Q: The target is a cystatin domain-containing protein from the Brassicaceae, with the sequence MKIIQNMELDEKDDDTSTDSSSSFSYSDFDEDDLRSCNEEFARSGNFDFDFSRVRRTYNFKPVIFNQNCFTYEPDTDEASLERLLKEAIKKCNKEEGTNLELVKVLRANFHPGGGITFYITFEAIDHAHAHDQPKSYQTMIGYLPMDIRVIYVRPKP

The starting design is a 64-residue minibinder: MRLTFVVTSKEAAKFVKAFVKALKKNGEKKKAKQLEKDFKKEKKEVEKKYPDSNKPKEFTIDLN

Backbone model:
Amino acid sequence: MKIIQNMELDEKDDDTSTDSSSSFSYSDFDEDDLRSCNEEFARSGNFDFDFSRVRRTYNFKPVIFNQNCFTYEPDTDEASLERLLKEAIKKCNKEEGTNLELVKVLRANFHPGGGITFYITFEAIDHAHAHDQPKSYQTMIGYLPMDIRVIYVRPKP
Amino acid sequence: MRLTFVVTSKEAAKFVKAFVKALKKNGEKKKAKQLEKDFKKEKKEVEKKYPDSNKPKEFTIDLN
Repeated sequence: MKIIQNMELDEKDDDTSTDSSSSFSYSDFDEDDLRSCNEEFARSGNFDFDFSRVRRTYNFKPVIFNQNCFTYEPDTDEASLERLLKEAIKKCNKEEGTNLELVKVLRANFHPGGGITFYITFEAIDHAHAHDQPKSYQTMIGYLPMDIRVIYVRPKP
Repeated sequence: MRLTFVVTSKEAAKFVKAFVKALKKNGEKKKAKQLEKDFKKEKKEVEKKYPDSNKPKEFTIDLN
């Protein structure tokens, strides 16, 4: 049964009891955390989410580039992400007829959902236009082992 | 590498199933079986602590 949050005005029914069972938290993530995360998502979106403005997130996390959350030394999460992104760009270039060359990964955020969804901001050179300067791009990628799906690539505004 | 998410048991299972399927499709059968085994153990331990499968709770998933 769906309950529309905050869109239900206080309808004053005589036997309206608080559904206190829906307010129970199994985890540290509570209703204030949910509200603050929803506000930050509305403000900045998935690519530019500012994690310093929230106490914690549900299942949305940044890649910490100088750490080994996905990898073991001597590898790094940044290096692994760069390899993944190069493969995605190569696939996108072939399928869309673009000619982007990755320069570096700037940041990435991710959540689980049928695999891992990455929101990656990166710099690339567009060889299809006579510009040699890197420009910033954003890509949304669905990741599964050996099965990378590029949902879109766009210039960063 | 270990990923920790706050999700329902159903969400965790769906995530693991997708990874297992991808690993099997691409010939990584040993890794797929290990992931299934690890998740089954994690699910049992988490559900002992938090029996309500519809409420979000921490799951730790090793994606080696």

Where do they meet?

A: The binder's first strand runs past target Tyr58, Lys61, Phe70 and Phe110. Its first helix covers the target's glycine-rich loop and adjoining strand, from Pro112 to Ile116, and the stretch from Tyr143 to Met146. All structures and binding effects here are predicted by computation rather than measured. Each step alters the template, the best design so far, and is compared with it.

Q: What happens when the binder takes p.Phe5Trp, p.Phe15Trp and p.Ala18Ile?

A: Predicted binding is much weaker, and the binder cannot be placed reliably. In the template, both phenylalanines touch target Pro112, and Ala18 lies against target Gly114. Enlarging all three may crowd that loop.

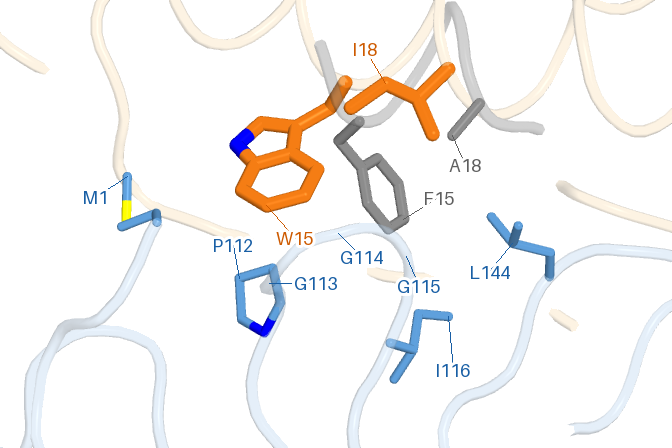
Substitutions p.Phe15Trp and p.Ala18Ile near target Pro112 to Ile116, with old side chains gray, new ones orange and target residues blue. The close-ups each come from a single predicted structure, whose polar contacts are dashed; some don't hold up in repeat predictions, and the text doesn't count them.

Q: And p.Glu11Asp, p.Ala18Met and p.Asn26Gln?

A: Predicted binding is essentially unchanged, so the template stays. The binder shifts, and its shorter Asp11 lacks the glutamate's hydrogen bond to target Tyr58. Met18 and Gln26 keep their predecessors' contacts with target Gly114 and Met146, suggesting room for longer, flexible side chains.

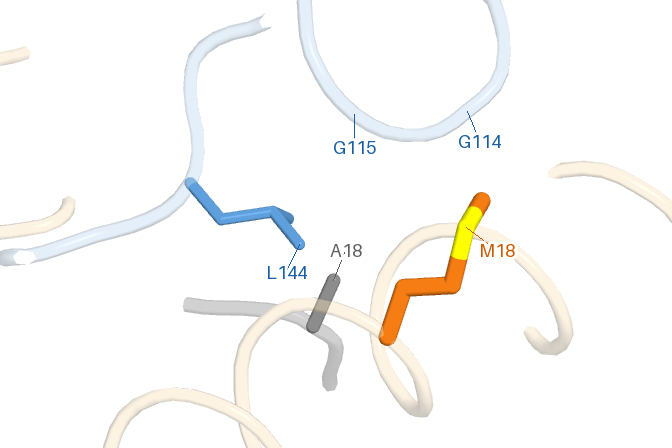
Substitution p.Ala18Met beside target Gly114, Gly115 and Leu144.

Q: What about p.Met1Arg, p.Glu11Gly and p.Pro51Arg?

A: They weaken predicted binding and leave no dependable model of the complex. Binder Met1 rests on target Phe70 in the template, where a charge may fit poorly. Glycine cannot supply Glu11's hydrogen bond and may loosen the helix, while Pro51 has no lasting contact to lose.

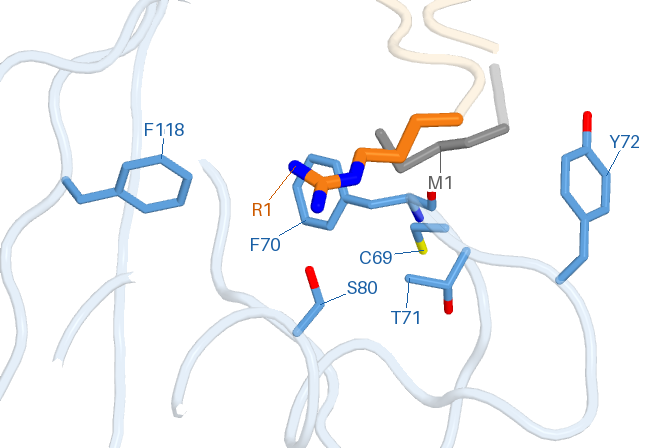
Substitution p.Met1Arg, overlaid on the template's position near target Phe70, Ser80 and Phe118.

Q: What does p.Met1Trp do alone?

A: Predicted binding is stronger, and this becomes the template. Where methionine touches only target Phe70, tryptophan also reaches Leu84, Ile116, Phe118 and Tyr143 and hydrogen-bonds to Ser80. Its broad ring system, with one polar NH, appears to suit this largely hydrophobic pocket.

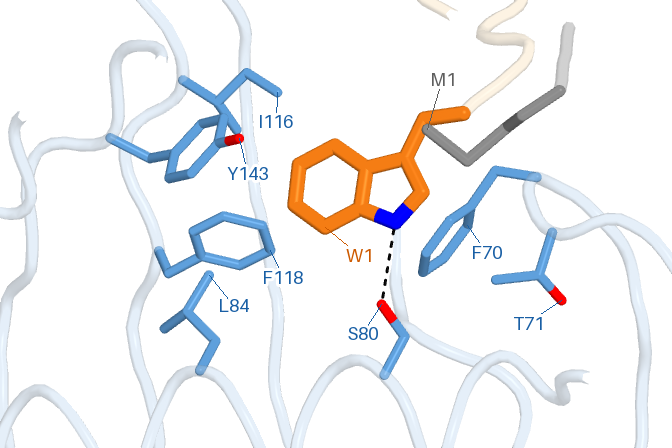
Substitution p.Met1Trp among target Phe70, Ser80, Leu84, Ile116, Phe118 and Tyr143.

Q: How do p.Ala18Tyr, p.Lys55Asp and p.Pro56Leu fare?

A: The prediction is for weaker binding. Binder positions 18 and 56 still touch target Gly114 and Tyr58, but Asp55 loses lysine's contact with target Ser27, and binder Glu11 lets go of Tyr58. An added negative charge may also be unwelcome near the target's acidic N-terminal region.

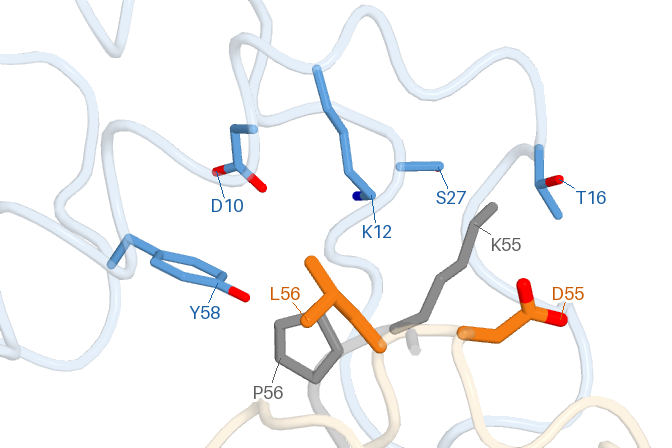
Substitutions p.Pro56Leu and p.Lys55Asp with target Ser27 and Tyr58.

Q: Next, p.Arg2Met, p.Lys14Arg and p.Phe19Gln?

A: Binding is predicted to be far weaker. Binder position 2 keeps its backbone hydrogen bond to target Phe70, and position 14 has no lasting contact either way. The likeliest cause is at 19: phenylalanine covers target Gly115, Ile116, Tyr143, Leu144 and Pro145, whereas polar glutamine only grazes that nonpolar patch.

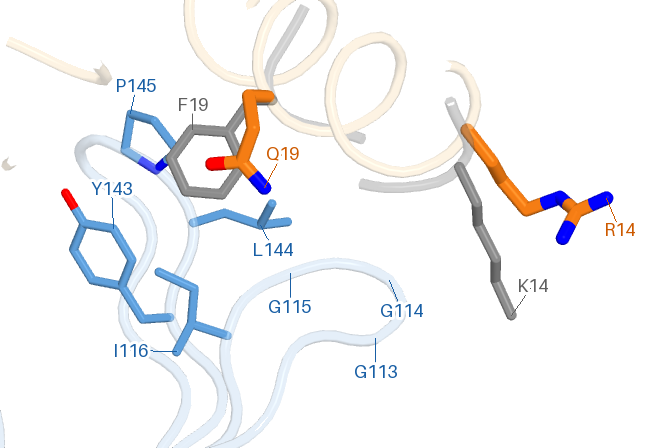
Substitutions p.Phe19Gln and p.Lys14Arg near target Gly113 to Ile116 and Tyr143 to Pro145.

Q: And p.Pro56Phe by itself?

A: It weakens predicted binding. The binder moves, and the new ring meets target Tyr26 instead of proline's partner, Tyr58. Binder Glu11 loses Tyr58 and Ala18 loses target Gly114, losses that apparently outweigh new backbone hydrogen bonds from binder Val6.

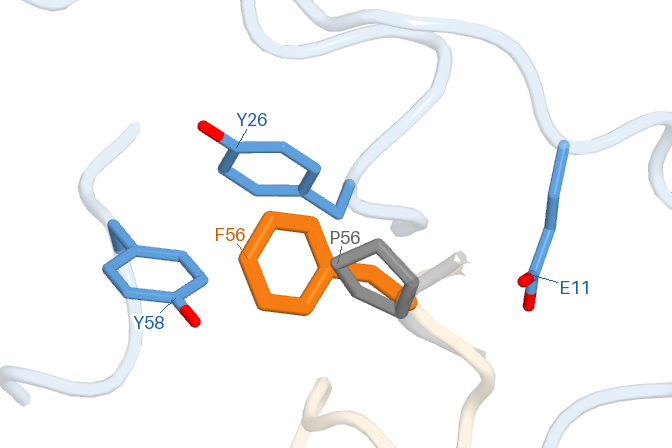
Substitution p.Pro56Phe with target Tyr26 and Tyr58.

Q: What follows from p.Trp1Met, p.Val7Gly and p.Ala22Tyr?

A: Much weaker predicted binding, with no trustworthy placement. Reverting Trp1 gives up the side chain that fills the pocket by target Phe70. Binder Val7 hardly meets the target, but glycine may destabilize its strand, and tyrosine may be too bulky where Ala22 meets target Leu144.

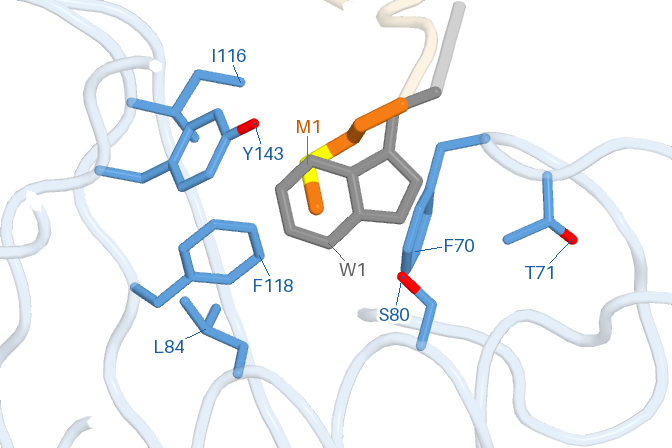
Substitution p.Trp1Met by target Phe70, Ile116, Phe118 and Tyr143.

Q: How about p.Phe5Thr alone?

A: Predicted binding is weaker. Phenylalanine spans target Phe110 and Pro112, while the smaller threonine reaches only Pro112. Binder Leu3 also loses target Phe70 and Ile116, so the ring may help seat the whole strand.

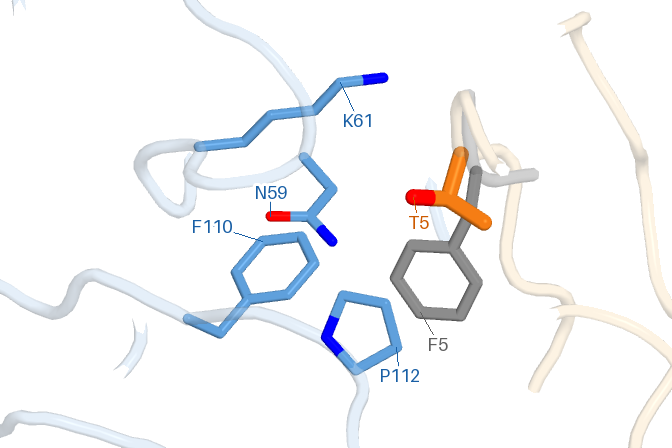
Substitution p.Phe5Thr near target Phe110 and Pro112.

Q: What of p.Phe5Tyr, p.Val7Thr and p.Lys57Ile?

A: Together they strengthen predicted binding and form the new template. The binder resettles, with Tyr5 leaving target Phe110 to lie against Asn59, Lys61 and Pro112. Thr7's hydroxyl allows a hydrogen bond to target Asn59, which valine only brushes, and binder Val6 pairs with that residue's backbone. Ile57 finds a hydrophobic partner in target Phe24, where lysine has none. No one substitution can be credited.

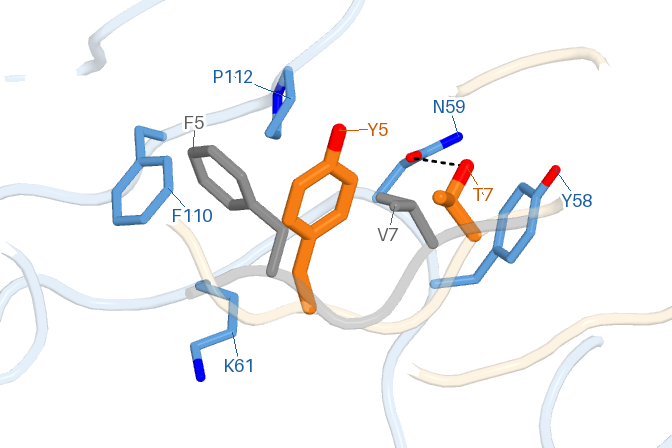
Substitutions p.Phe5Tyr and p.Val7Thr near target Asn59, Lys61, Phe110 and Pro112.

Q: And p.Glu11Leu, p.Glu42Ala and p.Lys49Gln?

A: Predicted binding becomes far weaker. Binder position 11 is marginal before and after, but Ala42 loses glutamate's contact with target Ser23, and Gln49 loses lysine's with target Met7. The binder also shifts, breaking Val6's backbone pairing with target Asn59, which may matter more than those outlying contacts.

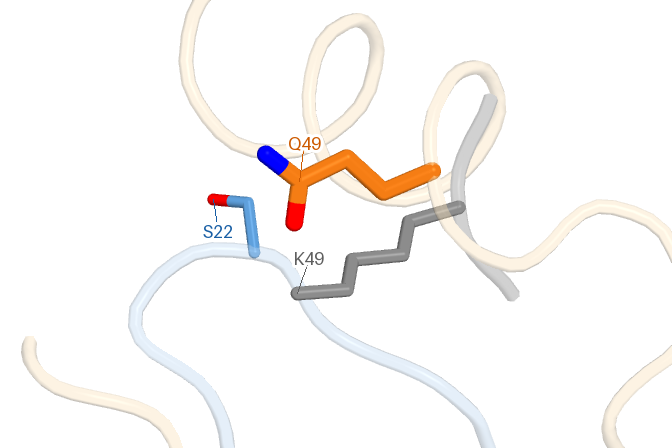
Substitution p.Lys49Gln with target Ser22.

Q: What comes of p.Phe15Leu, p.Glu42Leu and p.Pro56Phe?

A: Stronger predicted binding, and all three enter the template. Binder Leu15 gives up target Ile116 but stays on the glycine-rich loop, gaining a backbone hydrogen bond to Gly113. Leu42 extends from target Ser23 to Ser22 and Phe24, whose ring suits a nonpolar neighbor. Phe56 adds target Tyr58 to proline's contact with Phe29. Since Phe56 is unfavorable alone in an earlier template, either its setting now suits it or the other substitutions compensate.

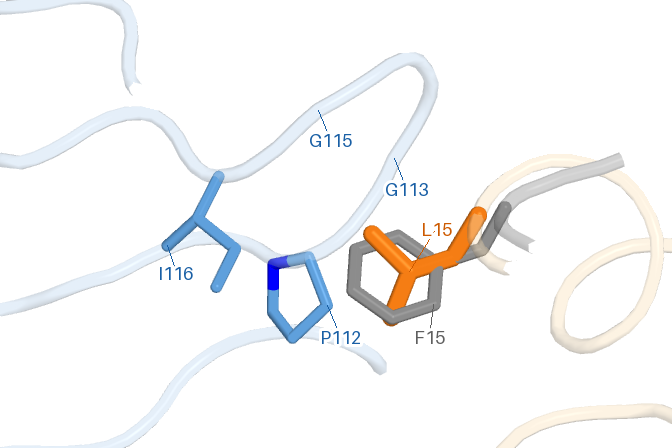
Substitution p.Phe15Leu against target Pro112, Gly113, Gly115 and Ile116.

Q: How do p.Tyr5Phe, p.Thr8Asn and p.Glu11Gln compare?

A: They make predicted binding much weaker. Yet binder Phe5 keeps tyrosine's partners and adds target Phe110 and Ile116, Asn8 gains a hydrogen bond to target Tyr58, and position 11 stays peripheral. Binder Trp1, Leu3 and Val6 each lose a partner, but the contacts do not readily explain so large a drop.

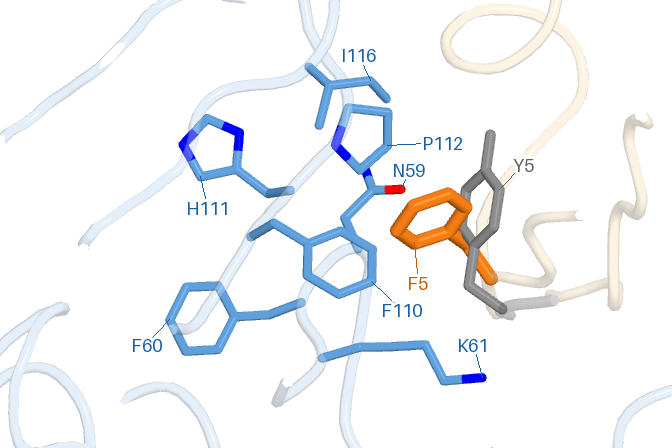
Substitution p.Tyr5Phe among target Asn59, Lys61, Phe110, Pro112 and Ile116.

Q: What about p.Val6Leu, p.Leu15Met and p.Glu45Tyr?

A: Binding is expected to be far weaker, and the binder's position becomes uncertain. All three alter existing contacts: binder Val6 with target Ser27, Phe29 and Asn59, Leu15 with the glycine-rich loop, and Glu45 with target Phe24. Leucine favors strands less than valine does, though the cause remains open.

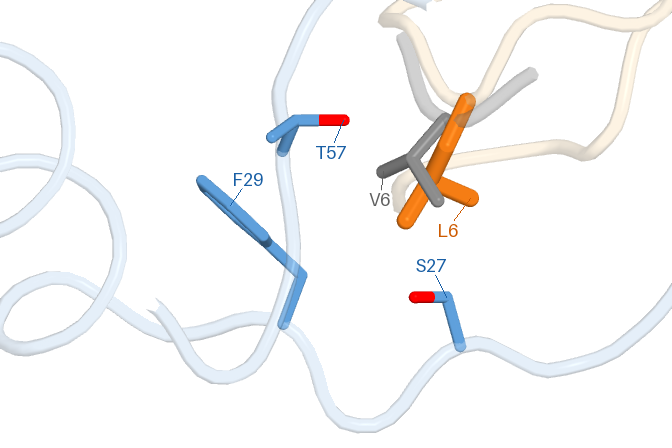
Substitution p.Val6Leu, overlaid on the template's position near target Ser27, Phe29 and Thr57.

Q: And p.Trp1Tyr, p.Leu15Asp and p.Glu58Ala?

A: Predicted binding weakens sharply. Binder Tyr1 preserves tryptophan's contacts, including the hydrogen bond to target Ser80. Asp15, however, retains only target Pro112, and its charge probably suits that loop poorly. Ala58 keeps its backbone pairing with target Ser25 but lacks glutamate's side-chain hydrogen bond, and binder Val6 and Thr7 lose their bonds to target Asn59.

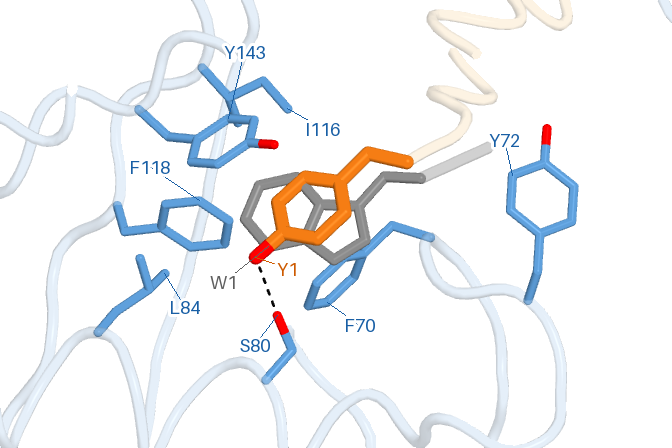
Substitution p.Trp1Tyr among target Phe70, Ser80, Ile116, Phe118 and Tyr143.

Q: What happens with p.Tyr5Ser, p.Leu15Phe and p.Leu42Ala?

A: The result is much weaker predicted binding. Binder Ser5 hydrogen-bonds to target Asn59 but no longer covers Lys61 or Pro112, and Ala42 loses target Ser22. Phe15 keeps leucine's contacts and adds target Ile116, so suspicion falls mainly on the two smaller side chains.

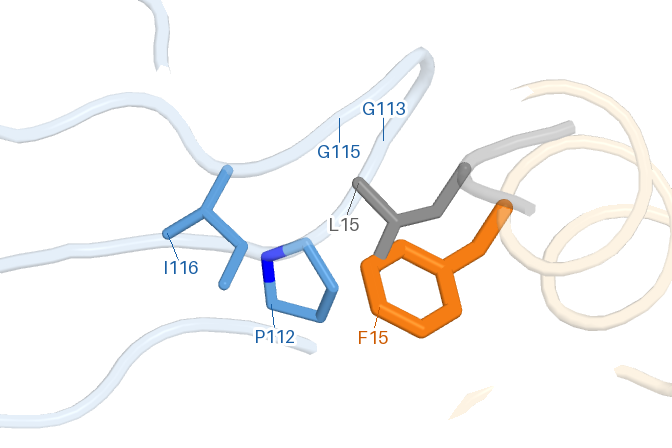
Substitution p.Leu15Phe against target Pro112, Gly113, Gly115 and Ile116.

Q: And p.Trp1Met, p.Leu42Thr and p.Phe56Leu?

A: Predicted binding is far weaker. The binder shifts, and its Met1 holds target Phe70 and Tyr143 but loses Ser80, Ile116 and Phe118. Thr42 comes away from target Ser22 to Phe24, and Leu56 keeps target Tyr58 without Phe29. Reduced nonpolar coverage at all three places is a plausible cause.

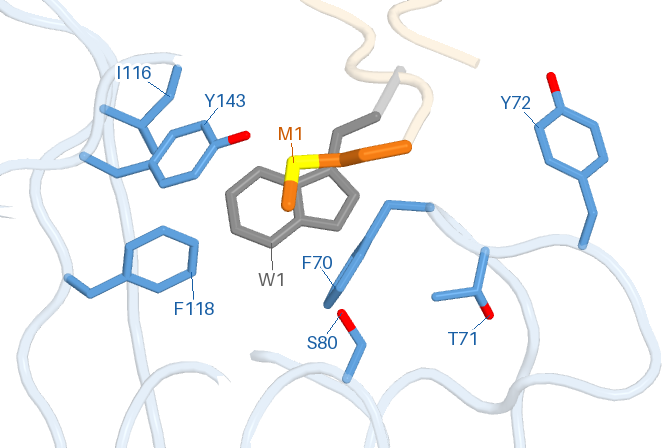
Substitution p.Trp1Met near target Phe70, Ser80, Ile116, Phe118 and Tyr143.

Q: Which design is best overall?

A: The template carrying p.Met1Trp, p.Phe5Tyr, p.Val7Thr, p.Phe15Leu, p.Glu42Leu, p.Pro56Phe and p.Lys57Ile. Its interface is modelled with confidence, and its predicted binding is far stronger than the starting design's.

Its sequence is WRLTYVTTSKEAAKLVKAFVKALKKNGEKKKAKQLEKDFKKLKKEVEKKYPDSNKFIEFTIDLN

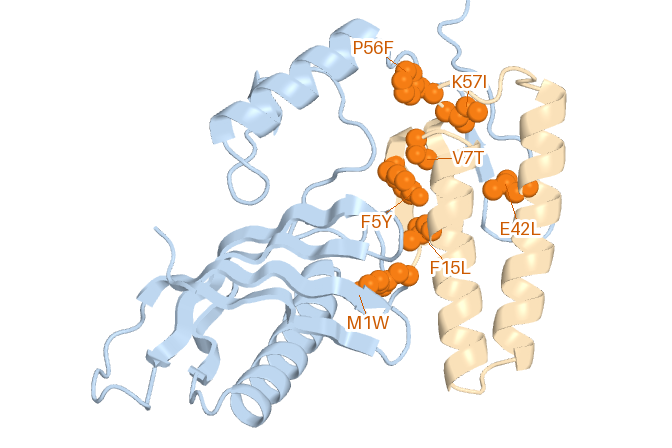
The whole complex, with the target pale blue, the binder pale orange and side chains that differ from the start as orange spheres.

Q: What does this target want from a binder?

A: The predictions most clearly favor a large aromatic at binder position 1, with tryptophan filling the pocket around target Phe70 and bonding to Ser80. They also favor a ring at 5, over target Pro112, where phenylalanine outperforms threonine and the best design has tyrosine.

Evidence from combined substitutions points to hydrophobic side chains at binder 15 and 19, covering the target's glycine-rich loop and Tyr143 to Pro145, and at 42 and 57, against target Phe24. Binder Val6 and Thr7 supply hydrogen bonds to target Asn59, while the second strand pairs with target Ser23 and Ser25. Phenylalanine at binder 56 appears to depend on its surroundings.

The predictions argue against shrinking binder positions 1, 5 or 42, putting polar or charged groups at 15 or 19, and enlarging several side chains around the target's glycine-rich loop at once.